# Antibody substitutions at the surface of a bacterial Rieske protein

The starting design is an antibody Fv modelled with loops from both chains resting on strands and loops of its target, a bacterial Rieske domain-containing protein.

Target sequence: MSEYTKVASLSELSSGEMKMVTVDEEDILLANVGGTIHAVSDLCSHADASLSDGYIEEGEVECPLHGSRFNLATGEALNLPADEPLKVYEIKVEGDDILVRIT

Starting design: VH: QVQLVQSGAEVKKPGASVKVSCKASGYTFTSHRIHWVRQAPGQGLEWIGYINPKYGTTYYNQKFKNRVTMTRDTSTSTAYMELSRLRSEDTAVYYCARQDYIESAGVYVFAIWGQGTTLTVSS VL: DIQMTQSPSSLSASVGDRVTITCKASQSITANGIKFLNWYQQKPGKAPKLLIYAASTLQSGVPSRFSGSGSGTDFTLTISPVQAEDFATYYCQQTLRAPYTFGAGTKLELK

The predicted pose of the binder on its target:
């Protein structure tokens, strides 16, 4: 639970791309923003929608259902209808490996 | 070339409202949030809120939530801030600022500011 | 809300001096290796001017005598050597989450 788990390869996630991965039944959005990898909950905090079906702009992800935006680094909800932050996961990149810690 | 030009000084009585404008030029108005920041005489900077001009969506500092309204007109590339039920404590210079995202650093900055609008609230 | 405490509130210096201004956040403003701290300079009657973003990166056109450092809750702005045009008020700002609060400012005055 406190250990990092490999969830993806850096080479398969270019800048501006995002990808959903599942670890221990948690759906995690991975996003590459200018070479920095972010990991947040894939579930929009307002609605039952997958954020990986949305899009990234300027370090933010937009939920496809109601257009709420979230800061990928901090999880901050940036506009209504979402008003609760996303869970942010600790990550590290070792070589080509993207690792995530669930707790 | 990129600039924000604000409306002129205002003098108001307590209980009135004021609407300050911020006209953008030299860039795509809908691509950057506009923040509002005020500064009372001899005091520091106080963040009020922002508007996303593309959608008209806003986020307000809770201190001002019931008294501030931010709007925009995309046809004139102008953002507005209206403050109601004015008090003497609202006497300040009001600035608009453009939010820029620095992708290489992953942060927001306020690099472009309007010249400020002085509001005086006195009986 | 995240409070930003600057110290000192004012200081006097001579041209050529080294000065250090500190800024302390009420909670960490570093996330995912990103430091959500900006520094601004303001002269009387003027809008603030961005100096430093992400704690340590100089904005374009800012002289290298300005430098920033820190992480977590503790940040510093250093000016060395102070020049005549540097006498102004300096503000830190956190951008981790709204409200994007500023410190109360540090006034740098000619001795």
């Amino acid at each position: 639970m406190s250990e990092y788990t490999k969830v993806a390869s850096l080479s398969e996630l270019s800048s501006g791309e995002m990808k959903m991965v599942t670890v221990d039944e948690e759906d995690i959005l991975l996003a590459n923003v200018g070479g920095t990898i972010h990991a947040v909950s894939d579930l929009c905090s307002h609605a039952d929608a997958s954020l990986s079906d949305g899009y990234i702009e300027e370090g933010e992800v937009e939920c496809p259902l109601h257009g709420s935006r979230f800061n990928l680094a901090t999880g901050e909800a940036l506009n209504l209808p979402a008003d609760e932050p996303l869970k942010v996961y600790e990550i590290k990149v070792e070589g080509d490996d993207i690792l995530v810690r669930i707790t | 070339q990129v600039q924000l030009v604000q409306s002129g000084a205002e003098v108001k009585k307590p209980g009135a409202s004021v609407k300050v404008s911020c006209k953008a030029s030299g860039y795509t108005f809908t691509s950057h949030r506009i923040h509002w920041v005020r500064q009372a005489p001899g005091q520091g900077l106080e963040w009020i809120g922002y508007i996303n001009p593309k959608y008209g969506t806003t986020y307000y500092n809770q201190k001002f939530k019931n008294r501030v309204t931010m709007t925009r007109d995309t046809s004139t590339s102008t953002a507005y801030m209206e403050l109601s039920r004015l008090r003497s404590e609202d006497t300040a210079v009001y600035y608009c600022a453009r939010q820029d995202y620095i992708e290489s650093a992953g942060v927001y900055v306020f690099a472009i500011w309007g010249q400020g609008t002085t509001l005086t609230v006195s009986s | 809300d995240i409070q930003m405490t600057q110290s000192p509130s004012s200081l006097s210096a001579s041209v050529g001096d080294r000065v250090t201004i500190t800024c302390k956040a009420s909670q960490s403003i570093t996330a995912n290796g990103i430091k959500f701290l900006n520094w601004y300079q303001q002269k009387p009657g003027k809008a603030p001017k961005l100096l430093i973003y992400a704690a340590s990166t100089l904005q374009s056109g800012v002289p290298s005598r300005f430098s920033g450092s820190g992480s977590g809750t503790d940040f510093t702005l250093t000016i060395s050597p102070v020049q005549a045009e540097d006498f102004a008020t300096y503000y830190c700002q956190q951008t981790l989450r709204a409200p994007y609060t500023f410190g109360a400012g540090t006034k740098l005055e000619l001795k």

The prefixes H: and L: mark the binder's heavy and light chains, and target residues have no prefix. Numbering is sequential along each chain. All structures and binding changes here are computed predictions, not laboratory measurements.

In the heavy chain, H:R33 forms a salt bridge with E60, H:Y108 hydrogen-bonds to the same glutamate, and CDR-H2 reaches L78 and N79. The light chain covers T74 and E76, while L:N32 hydrogen-bonds to H38 and the I37 backbone. Each trial modifies the current lead, initially this design, and is compared with it.

## Trial 1

Problem: What does H:Y108→I do in CDR-H3?

Solution: Predicted binding is greatly reduced. Isoleucine cannot reproduce tyrosine's hydrogen bond to E60, which may matter in this starting interface. The variant has no reliable pose, so its contacts are unknown.

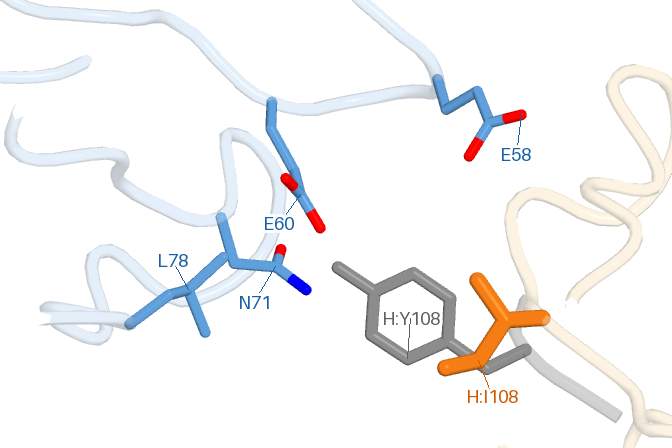
H:Y108→I is shown with the old side chain gray, the new one orange, and target residues E58, E60, N71 and L78 blue. Dashes in these pictures mark polar contacts in a single prediction; the description keeps to bonds found in a majority of the models.

## Trial 2

Problem: How do L:R97→H and L:Y100→H fare together in CDR-L3?

Solution: The predicted effect is negative. Originally, arginine lies against E76 and tyrosine hydrogen-bonds to it. Shorter, mostly neutral histidines may suit this carboxylate less well, but the new pose is uncertain and neither substitution can be singled out.

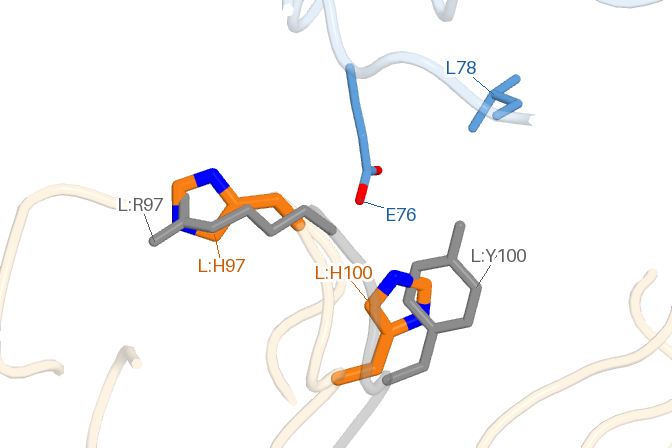
L:R97→H and L:Y100→H appear beside target E76 and L78.

## Trial 3

Problem: What follows from H:Y50→N in CDR-H2 with H:Q99→L in CDR-H3?

Solution: The pair is computed to be strongly unfavorable. Beforehand, the tyrosine hydrogen-bonds to the L78 backbone and the glutamine grazes E60. Asparagine has less reach and leucine is nonpolar, but without a dependable pose the cause remains unresolved.

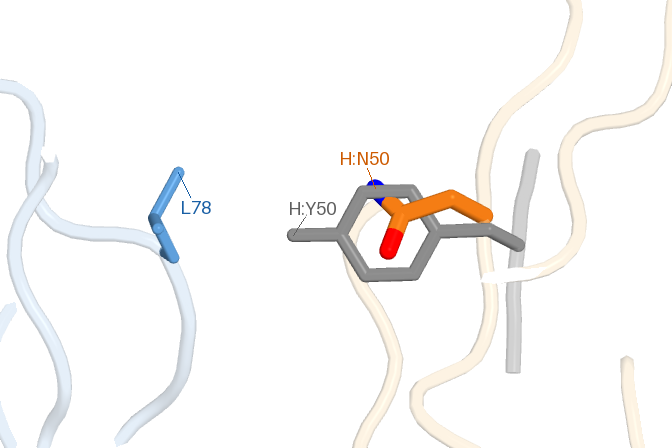
H:Y50→N is drawn with target L78.

## Trial 4

Problem: What is the effect of H:G106→S in CDR-H3?

Solution: Predicted binding is greatly improved, and this variant becomes the current lead. Glycine has no persistent contact, whereas serine brushes T36, H38 and A73. Elsewhere, H:E103 gains packing against V33, and L:N32 moves its hydrogen bonds from I37 and H38 to the backbone of Y89 and I91. Serine may restrain the loop and help the Fv settle differently.

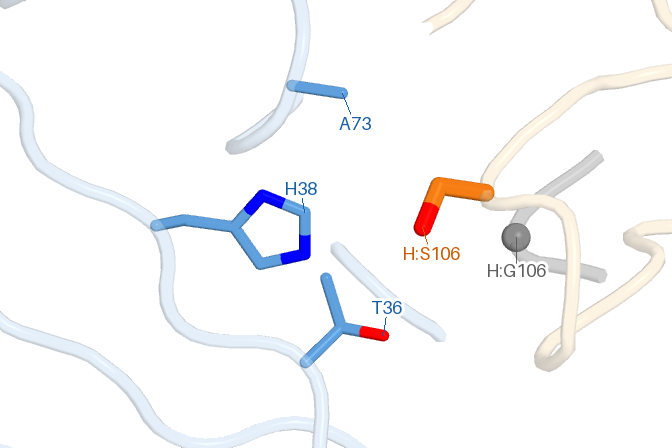
H:G106→S appears with target T36, H38 and A73.

## Trial 5

Problem: With H:S106 in place, how does H:Y108→A fare?

Solution: The predicted effect is strongly negative. The tyrosine now hydrogen-bonds to E60 and N71, which alanine's methyl group cannot do. This lead seems to depend on the tyrosine, although the variant cannot be placed with confidence.

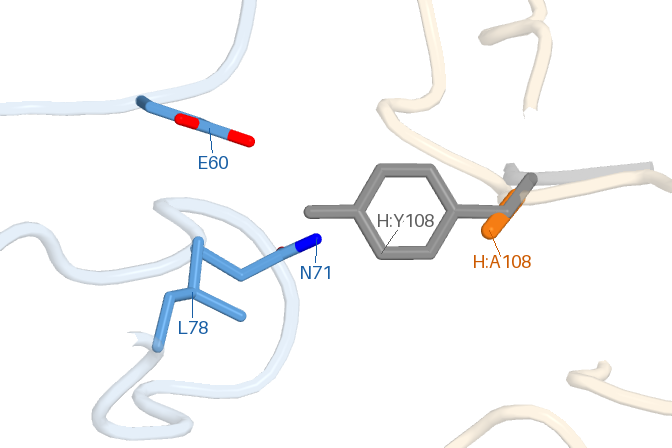
H:Y108→A is shown near target E60, N71 and L78.

## Trial 6

Problem: What happens with H:Y108→L?

Solution: Predicted binding is sharply reduced. Leucine only skims E60, giving up the hydrogen bonds to E60 and N71, and L:R97 loses its packing against E76. Hydrophobic bulk apparently cannot replace tyrosine in this background.

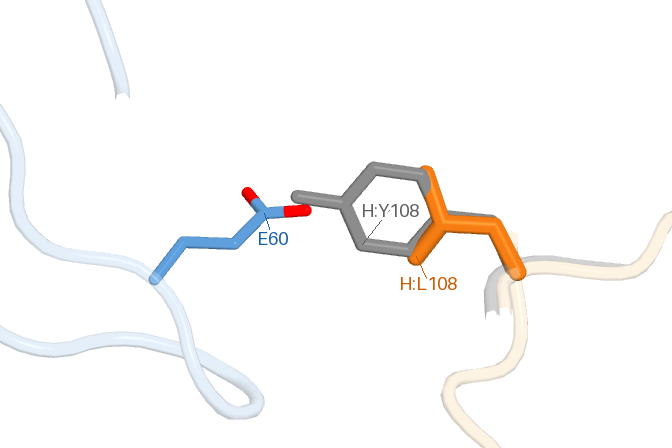
H:Y108→L is shown beside target E60, with the old binder laid onto the new pose.

## Trial 7

Problem: How does L:A31→I in CDR-L1 affect the design?

Solution: It is computed to be favorable and is carried forward. Alanine just reaches A73, while isoleucine lightly touches A73, T74 and V88. The larger nonpolar side chain plausibly covers this patch of target loops more fully.

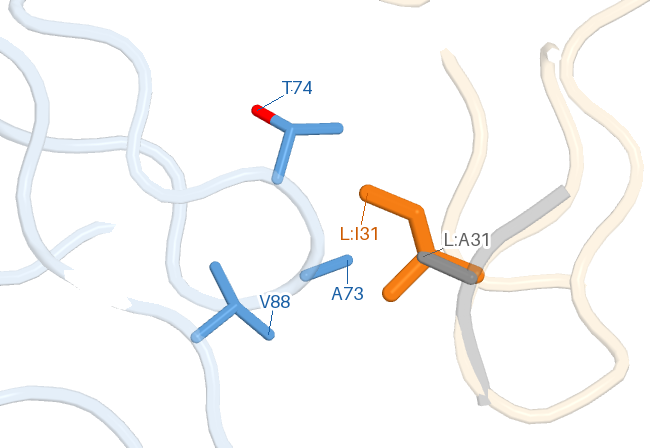
L:A31→I appears with target A73, T74 and V88.

## Trial 8

Problem: What results from H:T57→D in CDR-H2 plus L:L96→V in CDR-L3?

Solution: Predicted binding is improved, and both substitutions join the current lead. Aspartate keeps threonine's packing against N79 and adds a salt bridge to R69, against which H:Y55 now also rests. At L:96, leucine's packing against T74 gives way to a backbone hydrogen bond. Charge pairing is a plausible contributor, especially as R69 lies near the positive H:R33, but this trial cannot divide the credit.

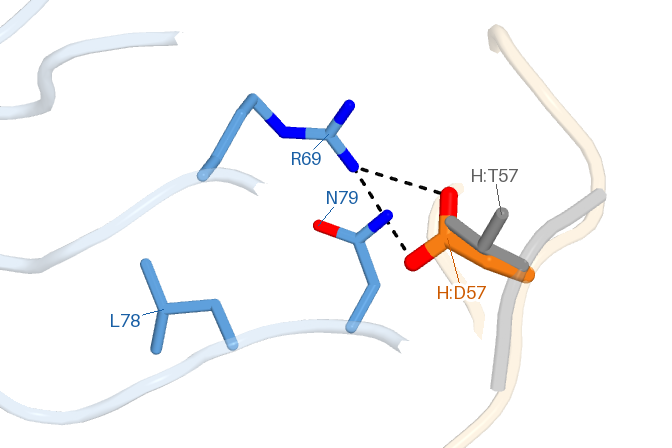
H:T57→D is drawn with target R69, L78 and N79.

## Trial 9

Problem: What if H:N52→S in CDR-H2 accompanies L:V96→L?

Solution: Predicted binding is essentially unchanged, so the current lead stays. Serine drops asparagine's faint contact with R69, and H:Y55 also loses its packing there. Leucine rests against T74 in place of valine's backbone hydrogen bond. These differences appear minor, unless they offset each other.

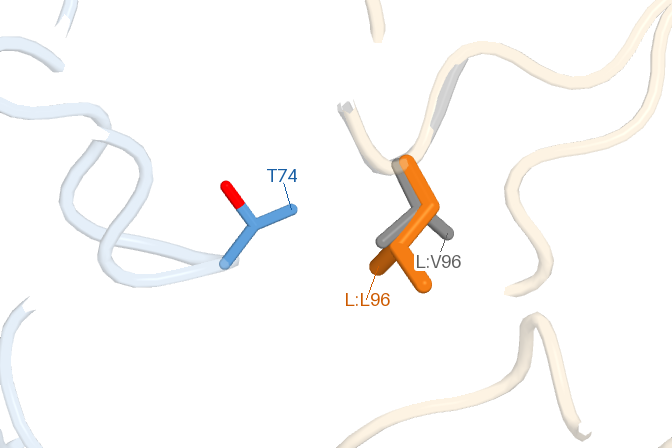
L:V96→L is shown beside target T74.

## Trial 10

Problem: How does the design respond to H:Y50→T?

Solution: The predicted effect is about neutral, and the substitution is not kept. Threonine loses the hydrogen bond to the L78 backbone and makes no lasting contact. H:Y108 trades its hydrogen bond to N71 for one to the G59 backbone, and H:E103 leaves V33. The tyrosine at H:50 thus seems dispensable in this lead.

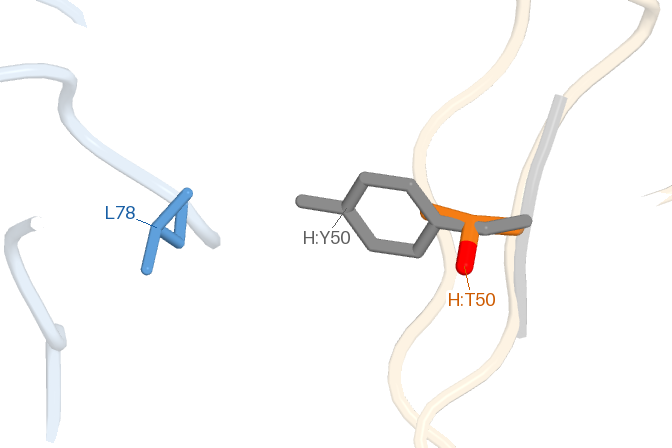
H:Y50→T appears near target L78.

## Trial 11

Problem: What does H:Y108→I do in the current lead?

Solution: Predicted binding is about unchanged, and tyrosine is retained. Isoleucine forfeits the hydrogen bonds to E60 and N71 and finds no stable contact, so its contacts do not explain the tolerance. Given the large predicted loss in trial 1, the substitutions accumulated since may have made the interface less reliant on this tyrosine.

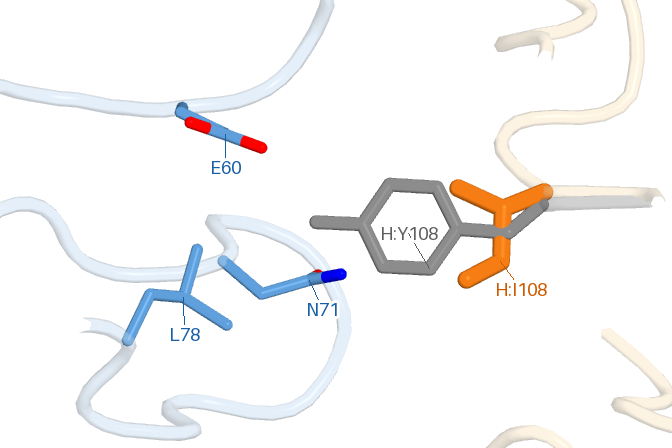
H:Y108→I is drawn with target E60, N71 and L78.

## Trial 12

Problem: What is the outcome of L:N32→R in CDR-L1?

Solution: It is computed to be highly unfavorable. Asparagine hydrogen-bonds to the backbone of Y89 and I91 and lies against I91. Arginine bonds to the backbone of I37 and Y89 and spreads across V88, E90 and I91, while L:V96 loses its backbone hydrogen bond to T74. Despite its wider reach, the long side chain may disturb how the light chain sits.

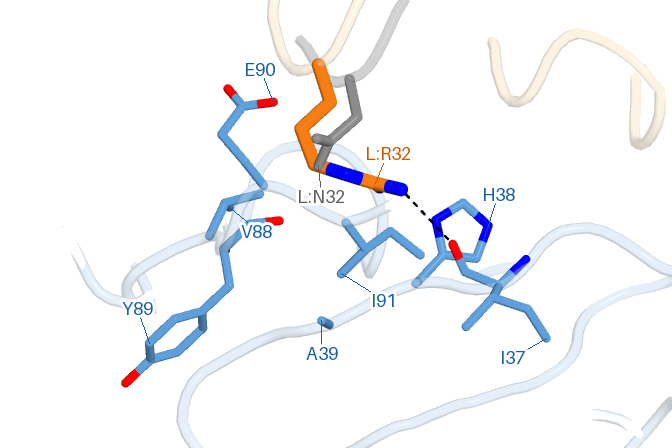
L:N32→R appears among target I37, V88, Y89, E90 and I91.

## Trial 13

Problem: How does H:S106→R fare?

Solution: Predicted binding is greatly reduced. Where serine lightly touches T36, H38 and A73, arginine hydrogen-bonds to T36 and the backbone of V33 and G34, and presses against V33 and T36. Meanwhile H:E103 loses its packing against V33 and G34. Arginine may crowd out its neighbor at a site better suited to a small side chain.

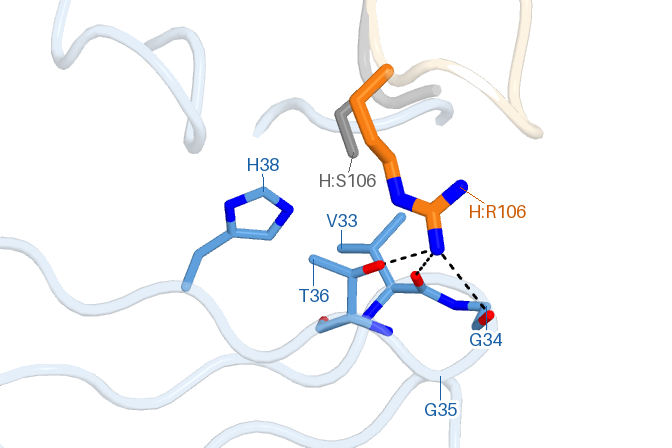
H:S106→R is shown with target V33, G34, T36 and H38.

## Trial 14

Problem: What comes of pairing H:D100→E in CDR-H3 with L:V96→L?

Solution: The pair is computed to be roughly neutral and is not carried forward. Neither acid at H:100 consistently meets the target. Leucine again swaps the backbone hydrogen bond to T74 for packing, and L:I31 gains packing against V88. Both substitutions preserve chemical character, which may explain the tolerance.

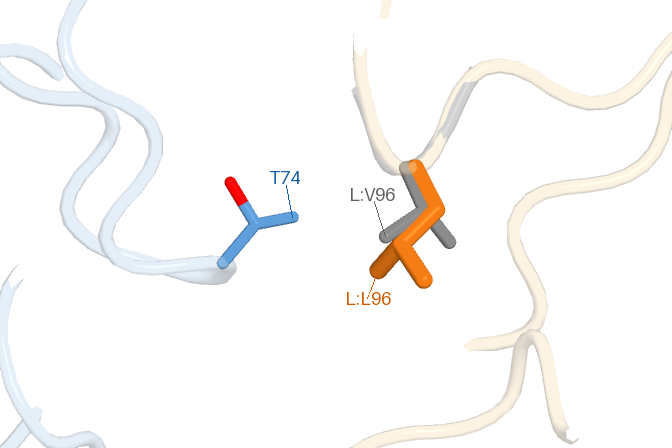
L:V96→L is drawn next to target T74.

## Trial 15

Problem: What do H:D57→G and L:I31→Q do together?

Solution: Their predicted effect is strongly negative. Glycine gives up the R69 salt bridge and the N79 packing. Glutamine lies against V88, whereas the lead's isoleucine rests on T74. L:R97 also leaves E76, although H:R33 gains packing against L78 and L:N32 against E90. Lost charge pairing, lost nonpolar cover or both could be responsible.

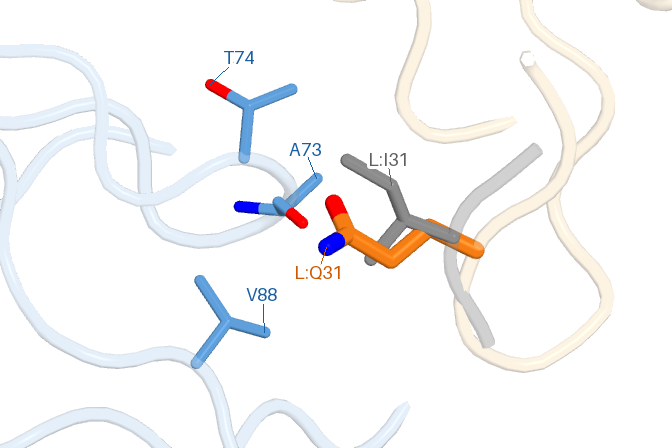
L:I31→Q appears with target A73, T74 and V88.

## Trial 16

Problem: What is the effect of L:V96→I?

Solution: Predicted binding is effectively unchanged, and valine stays. Isoleucine leans on T74 instead of making the backbone hydrogen bond. Together with the leucine variants, this suggests that the position accepts several branched aliphatic side chains.

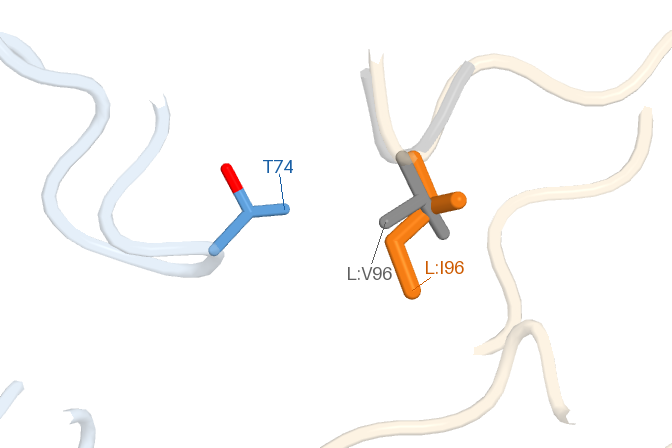
L:V96→I is shown near target T74.

## Trial 17

Problem: How does H:Y101→R in CDR-H3 fare alongside L:Y100→F?

Solution: The combination is computed to be very unfavorable. Arginine keeps tyrosine's packing against E58 and G59 and adds a hydrogen bond to the E58 backbone. Phenylalanine still lies against E76 but lacks the hydroxyl that bonds to it. H:E103 also leaves V33, and H:Y108 loses its hydrogen bond to N71. The missing hydroxyl or a shifted CDR-H3 could contribute, but neither substitution is tested alone.

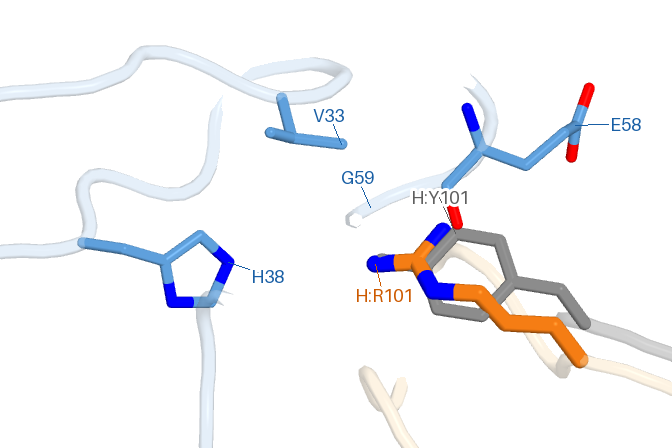
H:Y101→R is drawn with target V33, H38, E58 and G59.

## The best-ranked design

The design from trial 8 ranks highest, with predicted binding greatly improved over the start. It carries H:T57→D, H:G106→S, L:A31→I and L:L96→V, and its interface is modelled with confidence.

Final design: VH: QVQLVQSGAEVKKPGASVKVSCKASGYTFTSHRIHWVRQAPGQGLEWIGYINPKYGDTYYNQKFKNRVTMTRDTSTSTAYMELSRLRSEDTAVYYCARQDYIESASVYVFAIWGQGTTLTVSS VL: DIQMTQSPSSLSASVGDRVTITCKASQSITINGIKFLNWYQQKPGKAPKLLIYAASTLQSGVPSRFSGSGSGTDFTLTISPVQAEDFATYYCQQTVRAPYTFGAGTKLELK

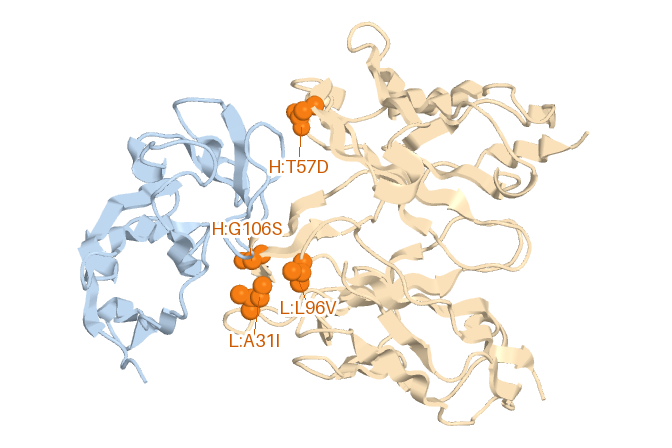
The whole final complex is shown with the target pale blue, the binder pale orange, and side chains that differ from the start as orange spheres.

## What this target wants from a binder

The predictions favor a small side chain, serine, at H:106 beside T36 and H38, a nonpolar isoleucine at L:31 near A73, T74 and V88, and a compact asparagine at L:32 bonding to the backbone of Y89 and I91. Single substitutions support each preference.

They also favor designs that give the target's charged residues polar partners: aspartate at H:57 for R69, and tyrosine at L:100, with L:R97 nearby, for E76. This evidence comes from paired substitutions, as does the case for keeping H:Y101 against E58 and G59. E60 is met by H:R33, which is never varied, and by H:Y108. Tyrosine is the safest choice at H:108, since earlier leads suffer large predicted losses without it, although the final design tolerates isoleucine. There is more freedom at L:96, which accepts valine, leucine or isoleucine, and H:50 accepts threonine in the final design.

The predictions argue against arginine at H:106 or L:32, where its new contacts come with losses elsewhere, and against combinations that strip away the polar partners of R69 or E76.